User: The target is a DUF1488 domain-containing protein from Burkholderiales.

Target sequence: MPQPAFWHDDSGSVRFWVMVDGNAVGASVSRQTLHHRFMPGRTDDDQPLATYTAHADLLHDAVRRRVATGSIEPVMLREHDLPQPPR

Starting minibinder: MKYLNEDYNAMKMTDKELVGLYDLFLEVFLRVLDKVEKAGKATKQDIEKLEYSSFNLGPIAAVLVRNFKKRNQ

Predicted structure:
Amino acid sequence: MPQPAFWHDDSGSVRFWVMVDGNAVGASVSRQTLHHRFMPGRTDDDQPLATYTAHADLLHDAVRRRVATGSIEPVMLREHDLPQPPR
Amino acid sequence: MKYLNEDYNAMKMTDKELVGLYDLFLEVFLRVLDKVEKAGKATKQDIEKLEYSSFNLGPIAAVLVRNFKKRNQ
């Protein structure tokens, strides 16, 4: 059973797991990537775990796409793995 | 076998990103190693994960050490 997502302070990232064909795939997404993708123009301190939770489906889909193209765990999401924010 | 530089450019990553990536690879290595030890056998997928994670720990650490040396010059 995979762990719930959590904030990993030392790396500044959210760590999470995505079930792909019955297997848990370990993944992460940095605070900077979450901020740039989902909170553009903000300069105040954000809540990265809350941002992850609000967009979890989108983040999980990105991990699934990485796996579909041959990646195995761990999958650190990069900004270009995520759609550009709407205008 | 998948190499680190296929997905990540370690030379352009910050130290915090590198530590995070190192920790991700280490978690996979230790977890899969524990699974294999308890099961007494390794699947093909287990071997792939162990190889990918273990082969990349050293290179990430080397970039971190290089960055530290540069800051102390």

Expert: Every structure and outcome discussed here is computed, not measured.

User: The first round is D23→E, in the binder's first helix, where the aspartate rests against target H8. What happens?

Expert: The mutation is predicted to be helpful, and the variant becomes the working design. E23 hydrogen-bonds to target H8 and touches target D10 despite their like charges. The pose shifts: binder K16 gains a salt bridge to target D9, while binder Y8 loses its hydrogen bonds to target R66 and M76. The extra methylene probably gives the carboxylate the reach to bond with the histidine.

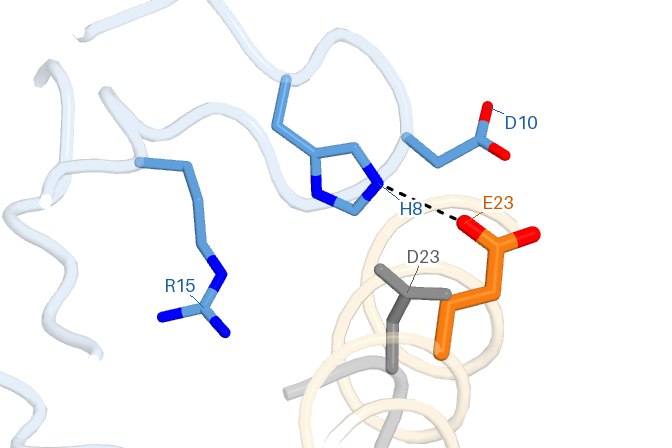
D23→E beside target H8, D10 and R15, with the old side chain gray, the new one orange and target residues blue. Here and below, any dashes link polar atoms that lie close in one sampled model; a bond that most other predictions lack is treated as absent in the text.

User: What about L4→E? This loop leucine has no lasting contact with the target.

Expert: It is predicted to be very damaging and is dropped. The binder can no longer be placed reliably. Target contacts don't explain this, though the leucine may support the binder's own structure.

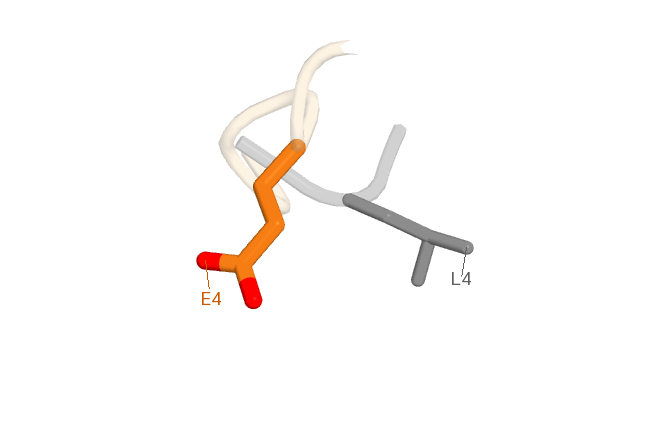
L4→E, with the variant laid onto the earlier design's pose.

User: Next is V28→I, in the first helix, where valine sits against target E73 and P74.

Expert: The variant is predicted to bind much more weakly, so valine stays. Isoleucine touches the same residues, but binder E23 loses its hydrogen bond to target H8, and binder L24 slips from that histidine toward target P74. The site may be too snug for an added carbon.

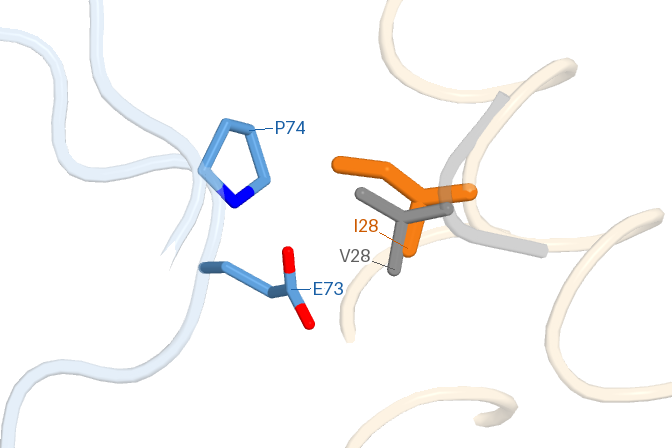
V28→I beside target E73 and P74.

User: In the second helix, binder Y52 lies against target I72, E73 and P74. How does Y52→W fare?

Expert: It is predicted to be tolerated, with no real gain, and is not kept. Tryptophan retains only the contact with target I72. Its larger ring may compensate there, or the lost contacts may matter little.

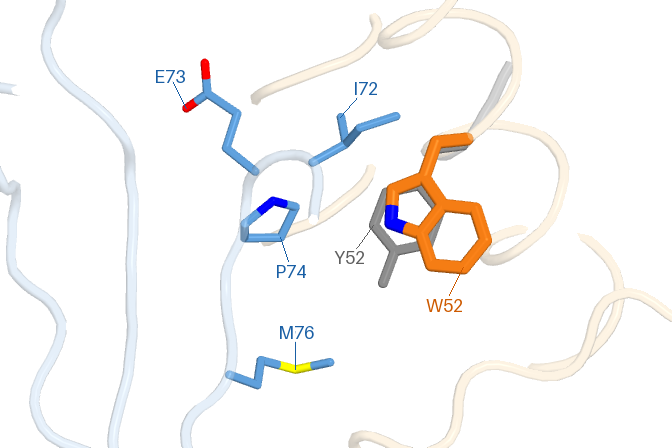
Y52→W with target I72, E73, P74 and M76.

User: Now E6→Y/G20→N/L24→F. Binder E6, in the loop, grazes target R78. In the first helix, G20 skims target H8, D10 and S11, and L24 presses on target H8 and R15.

Expert: The combination is computed to be strongly unfavorable and is discarded. No dependable pose emerges. Added bulk on the helix could crowd the target, but this round cannot single out a mutation.

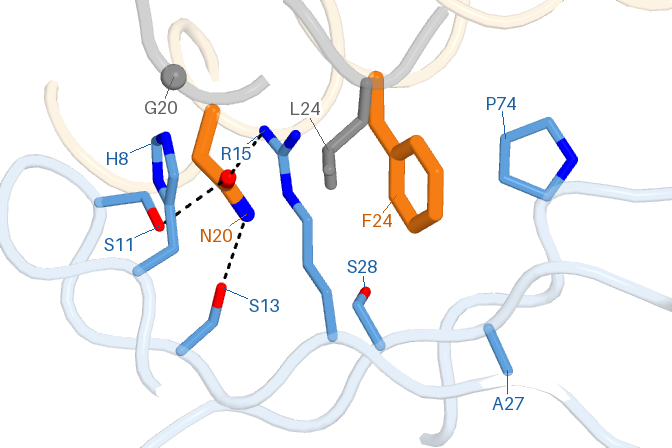
L24→F and G20→N near target H8, S11, R15 and P74.

User: And E6→W alone, at that loop position just brushing target R78?

Expert: This is predicted to be very harmful, so E6 remains. The binder's placement becomes uncertain. An acid may suit the nearby arginine better than a bulky aromatic ring does, although so faint a contact is a thin explanation.

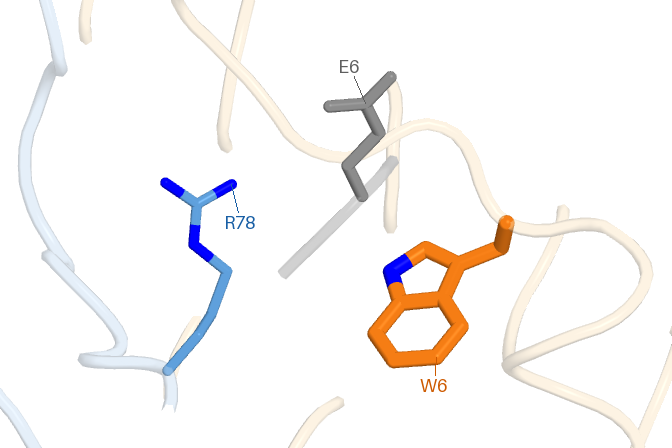
E6→W near target R78, with the variant laid onto the earlier pose.

User: What does N5→D/G20→L/K49→L do? Binder N5, in the loop, grazes target M76, and G20 skims target H8, D10 and S11. In the second helix, K49 touches target I72 and forms a salt bridge with target E73.

Expert: The variant is predicted to bind far more weakly and is set aside. It has no trustworthy pose. Crowding at binder position 20 and removal of the salt bridge are both plausible causes, but they can't be separated here.

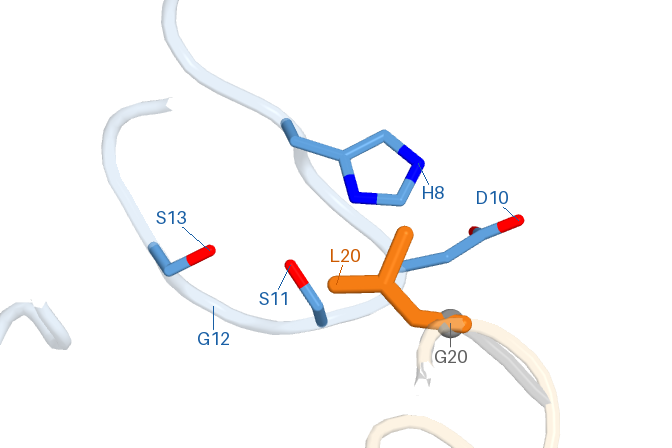
G20→L near target H8, D10 and S11, with the variant laid onto the earlier pose.

User: Then comes K16→G/E23→Y/V28→P, all in the first helix. K16 pairs with target D9, E23 hydrogen-bonds to target H8, and V28 meets target E73 and P74.

Expert: Together they are computed to be highly unfavorable, and none is kept. Binder G16 only brushes target D10, Y23 hardly reaches target R15, and P28 holds target E73 but not P74. The lost polar bonds could be responsible, as could the tendency of glycine and proline to destabilize helices.

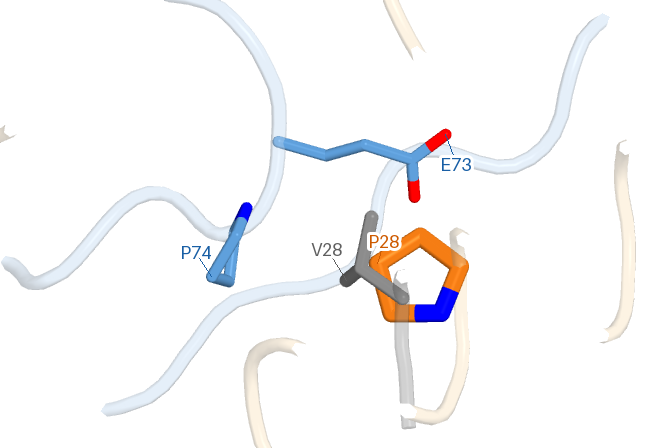
V28→P beside target E73 and P74.

User: How about L24→I? This first-helix leucine contacts target H8 and R15.

Expert: The variant is predicted to bind much more tightly and becomes the working design. I24 keeps those contacts and adds target P74 and M76. Isoleucine is the same size as leucine but branches nearer the backbone, a shape that seems to fit this nonpolar patch without adding bulk.

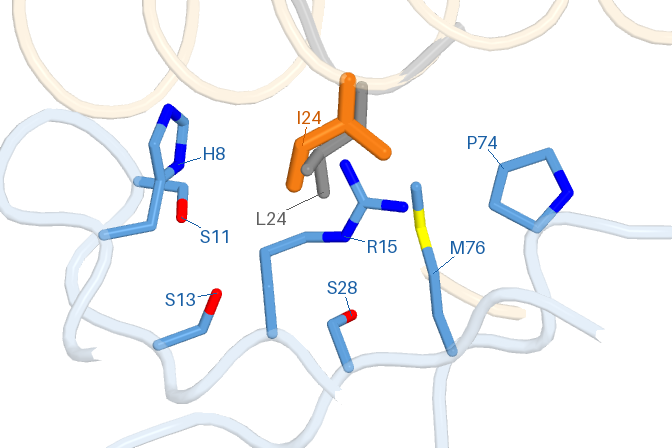
L24→I among target H8, R15, P74 and M76.

User: Its neighbor F25 rests on target P74 and M76. What follows from F25→L?

Expert: Leucine here is predicted to be very harmful, so phenylalanine stays. L25 touches only target P74, and binder I24 also loses target M76. The larger ring probably spans the patch and helps seat its neighbor.

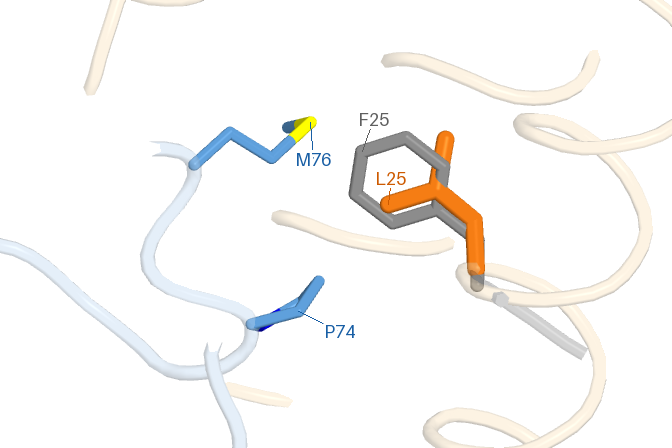
F25→L beside target P74 and M76.

User: This round is G20→N by itself, where the first helix passes lightly over target H8, D10 and S11.

Expert: It is computed to be strongly unfavorable, and glycine is retained. Asparagine hydrogen-bonds to target H8 and S11, yet binder K16 loses its salt bridge to target D9. A side chain here may prevent the helix from settling closely, at a cost the new bonds don't repay.

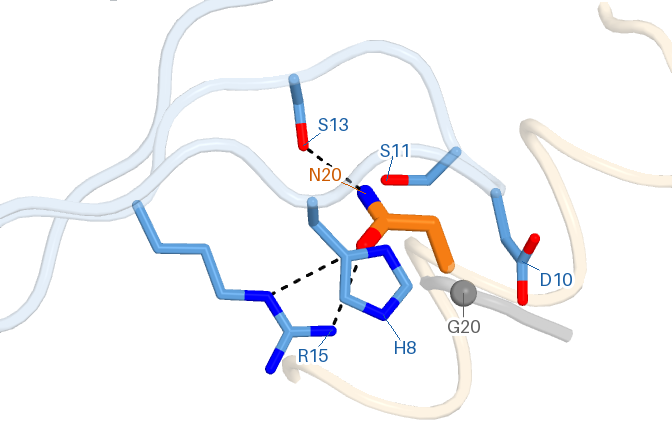
G20→N with target H8, D10, S11, S13 and R15.

User: Consider D7→W/E27→Y/E48→V. Binder D7, in the loop, forms salt bridges with target R66 and R78 and touches M76. First-helix E27 pairs with target R15, and second-helix E48 grazes target I72.

Expert: The set is predicted to be severely damaging and is dropped. No reliable pose is found. Removing the acidic partners of the target's arginines is a likely cause, though no single mutation can be blamed.

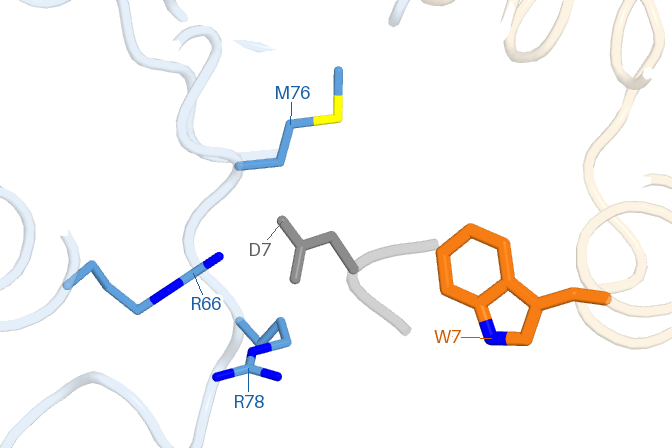
D7→W near target R66, M76 and R78, with the variant laid onto the earlier pose.

User: What of L50→I, at a second-helix position with no persistent target contact?

Expert: It is predicted to be harmless but no improvement, so the working design is unchanged. Isoleucine also stays off the target, and presumably serves the helix about as well as leucine.

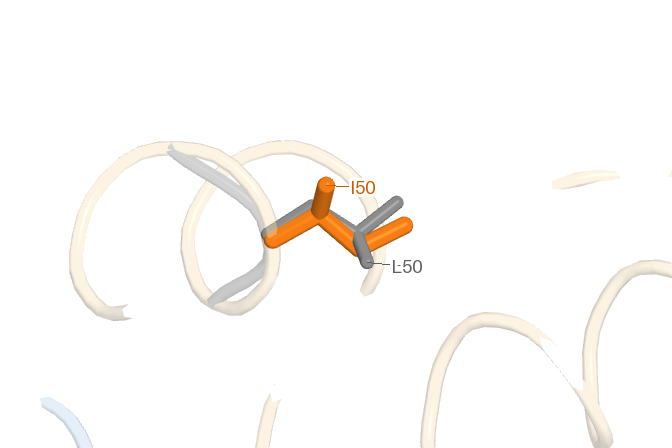
L50→I in close-up.

User: And N9→D, in the binder's loop? The asparagine has no regular partner on the target.

Expert: The mutation is computed to be about neutral and is not adopted in this round. Aspartate finds no partner either, which may be why the added charge matters little.

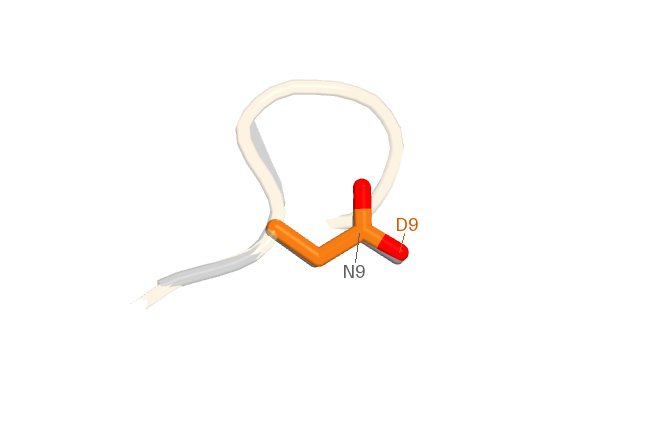
The binder's N9→D in close-up.

User: Next is G20→Y, replacing the first-helix glycine that skims target H8, D10 and S11.

Expert: This variant is predicted to bind far more weakly and is discarded. Its position on the target is unresolved. Like the asparagine result and the combination containing leucine, this suggests there is very little room here.

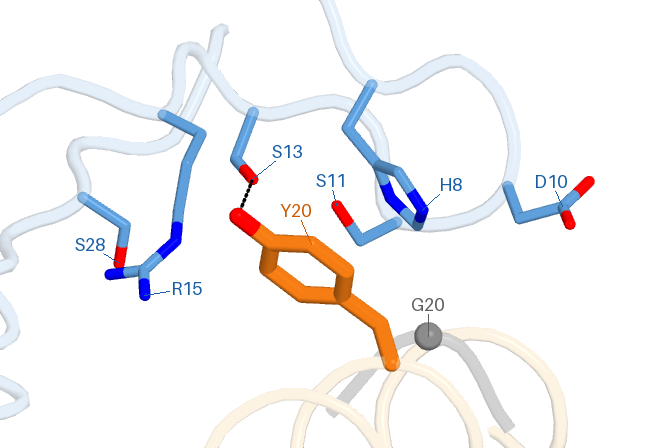
G20→Y near target H8, D10, S11 and R15.

User: What happens with N5→S/N9→D/L50→I? Neither the two loop asparagines nor the second-helix leucine consistently touches the target in the working design.

Expert: The trio is predicted to be advantageous, and all three enter the working design. The new residues make no steady contact either. Elsewhere, binder D7 gains a hydrogen bond to the backbone of target M76 and loses its salt bridge to target R78, while binder K49 shifts its packing from target I72 to E73. The loop may settle differently. N9→D and L50→I are each neutral alone, but N5→S is never tried alone, so the gain could come from serine or from the combination.

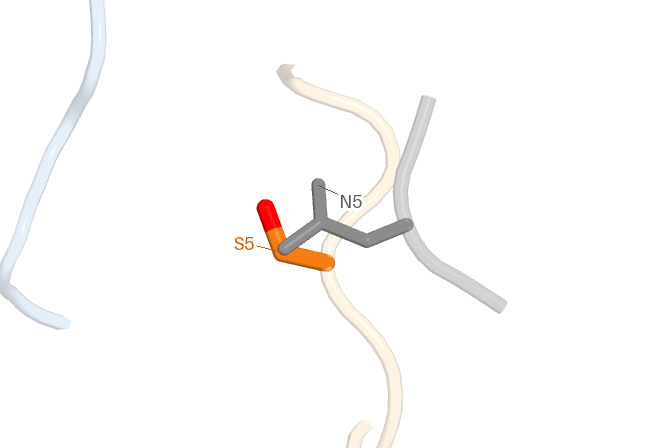
N5→S in close-up.

User: Now K2→I/E17→L/K49→N. Binder K2, in the loop, has no stable contact, first-helix E17 brushes target D10, S11 and Q32, and second-helix K49 forms a salt bridge with target E73.

Expert: These are computed to be very unfavorable together and are not carried forward. Binder I2 stays off the target, L17 meets target S11, and N49 touches target E73 without the charge pairing. Binder D7 also loses its hold on target R66 and M76. Those losses may explain the result, but each mutation's share is unknown.

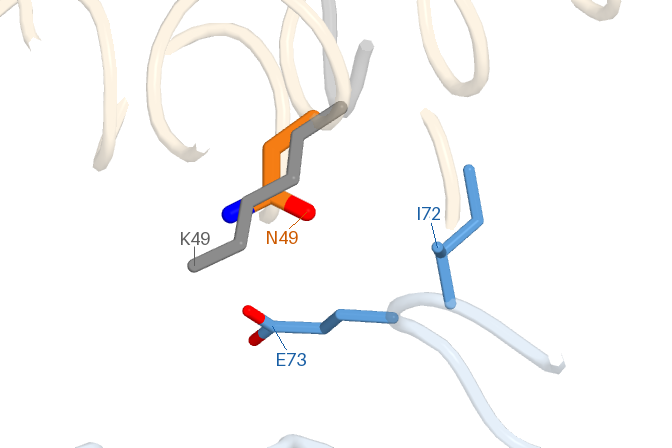
K49→N beside target I72 and E73.

User: In the first helix, binder E27 forms a salt bridge with target R15. How does E27→D do?

Expert: The shorter acid is predicted to be tolerated, with essentially no change, so E27 stays. Aspartate keeps the salt bridge, suggesting that charge matters more than reach here.

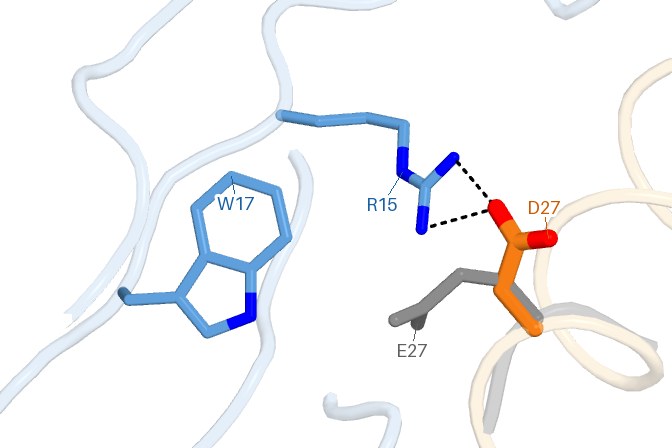
E27→D with target R15 and W17.

User: What does L4→E do in the current working design? The loop leucine still lacks a steady target contact.

Expert: It is predicted to be harmful and is not kept. This time a pose is retained, with E4 off the target, but binder D7 loses its hydrogen bond to the backbone of target M76, and binder K49 packs less against target E73. Both rounds at this position fit the idea that leucine helps organize the loop.

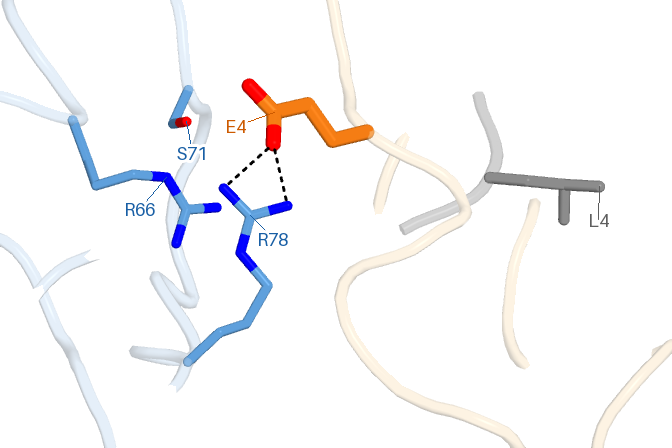
L4→E near target R66, S71 and R78, with the old binder laid onto the new pose.

User: Which design is best overall?

Expert: It is the one carrying N5→S/N9→D/D23→E/L24→I/L50→I. It is predicted to bind much more tightly than the starting design, and its interface is modelled with confidence.

Final sequence: MKYLSEDYDAMKMTDKELVGLYEIFLEVFLRVLDKVEKAGKATKQDIEKIEYSSFNLGPIAAVLVRNFKKRNQ

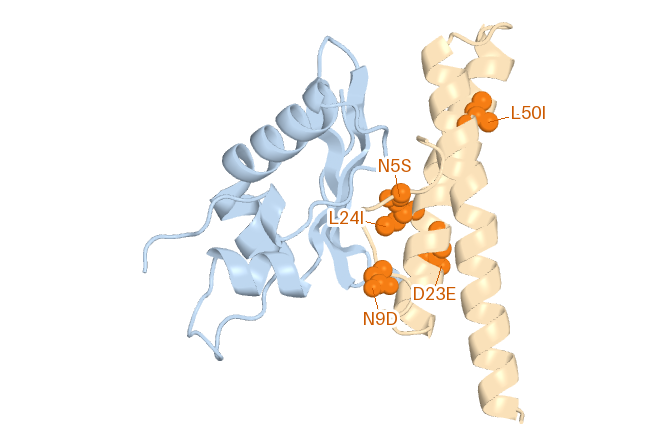
The final complex, with the target pale blue, the binder pale orange and side chains that differ from the start as orange spheres.

User: What does this target want from a binder?

Expert: The predictions favor closely fitted nonpolar side chains around target P74 and M76: isoleucine at binder position 24, phenylalanine at 25 and valine at 28. Even conservative swaps matter greatly at these three. Binder L21 adds contact with target M76, and either tyrosine or tryptophan at binder position 52 covers target I72.

Around that center, they favor polar partners. Binder E23 reaches target H8 better than aspartate does, while either acid at binder position 27 pairs with target R15. The modelled interface also links binder D7 to target R66 and the M76 backbone, binder K16 to target D9, and binder R31 and K49 to target E73, though none of these binder residues is mutated alone.

The predictions also favor keeping the binder's G20 and L4, despite their scant contact with the target. They argue against a larger residue at binder position 20 or 28, leucine at 25, glutamate at 4 and tryptophan at 6, and against combinations that strip away the salt bridges.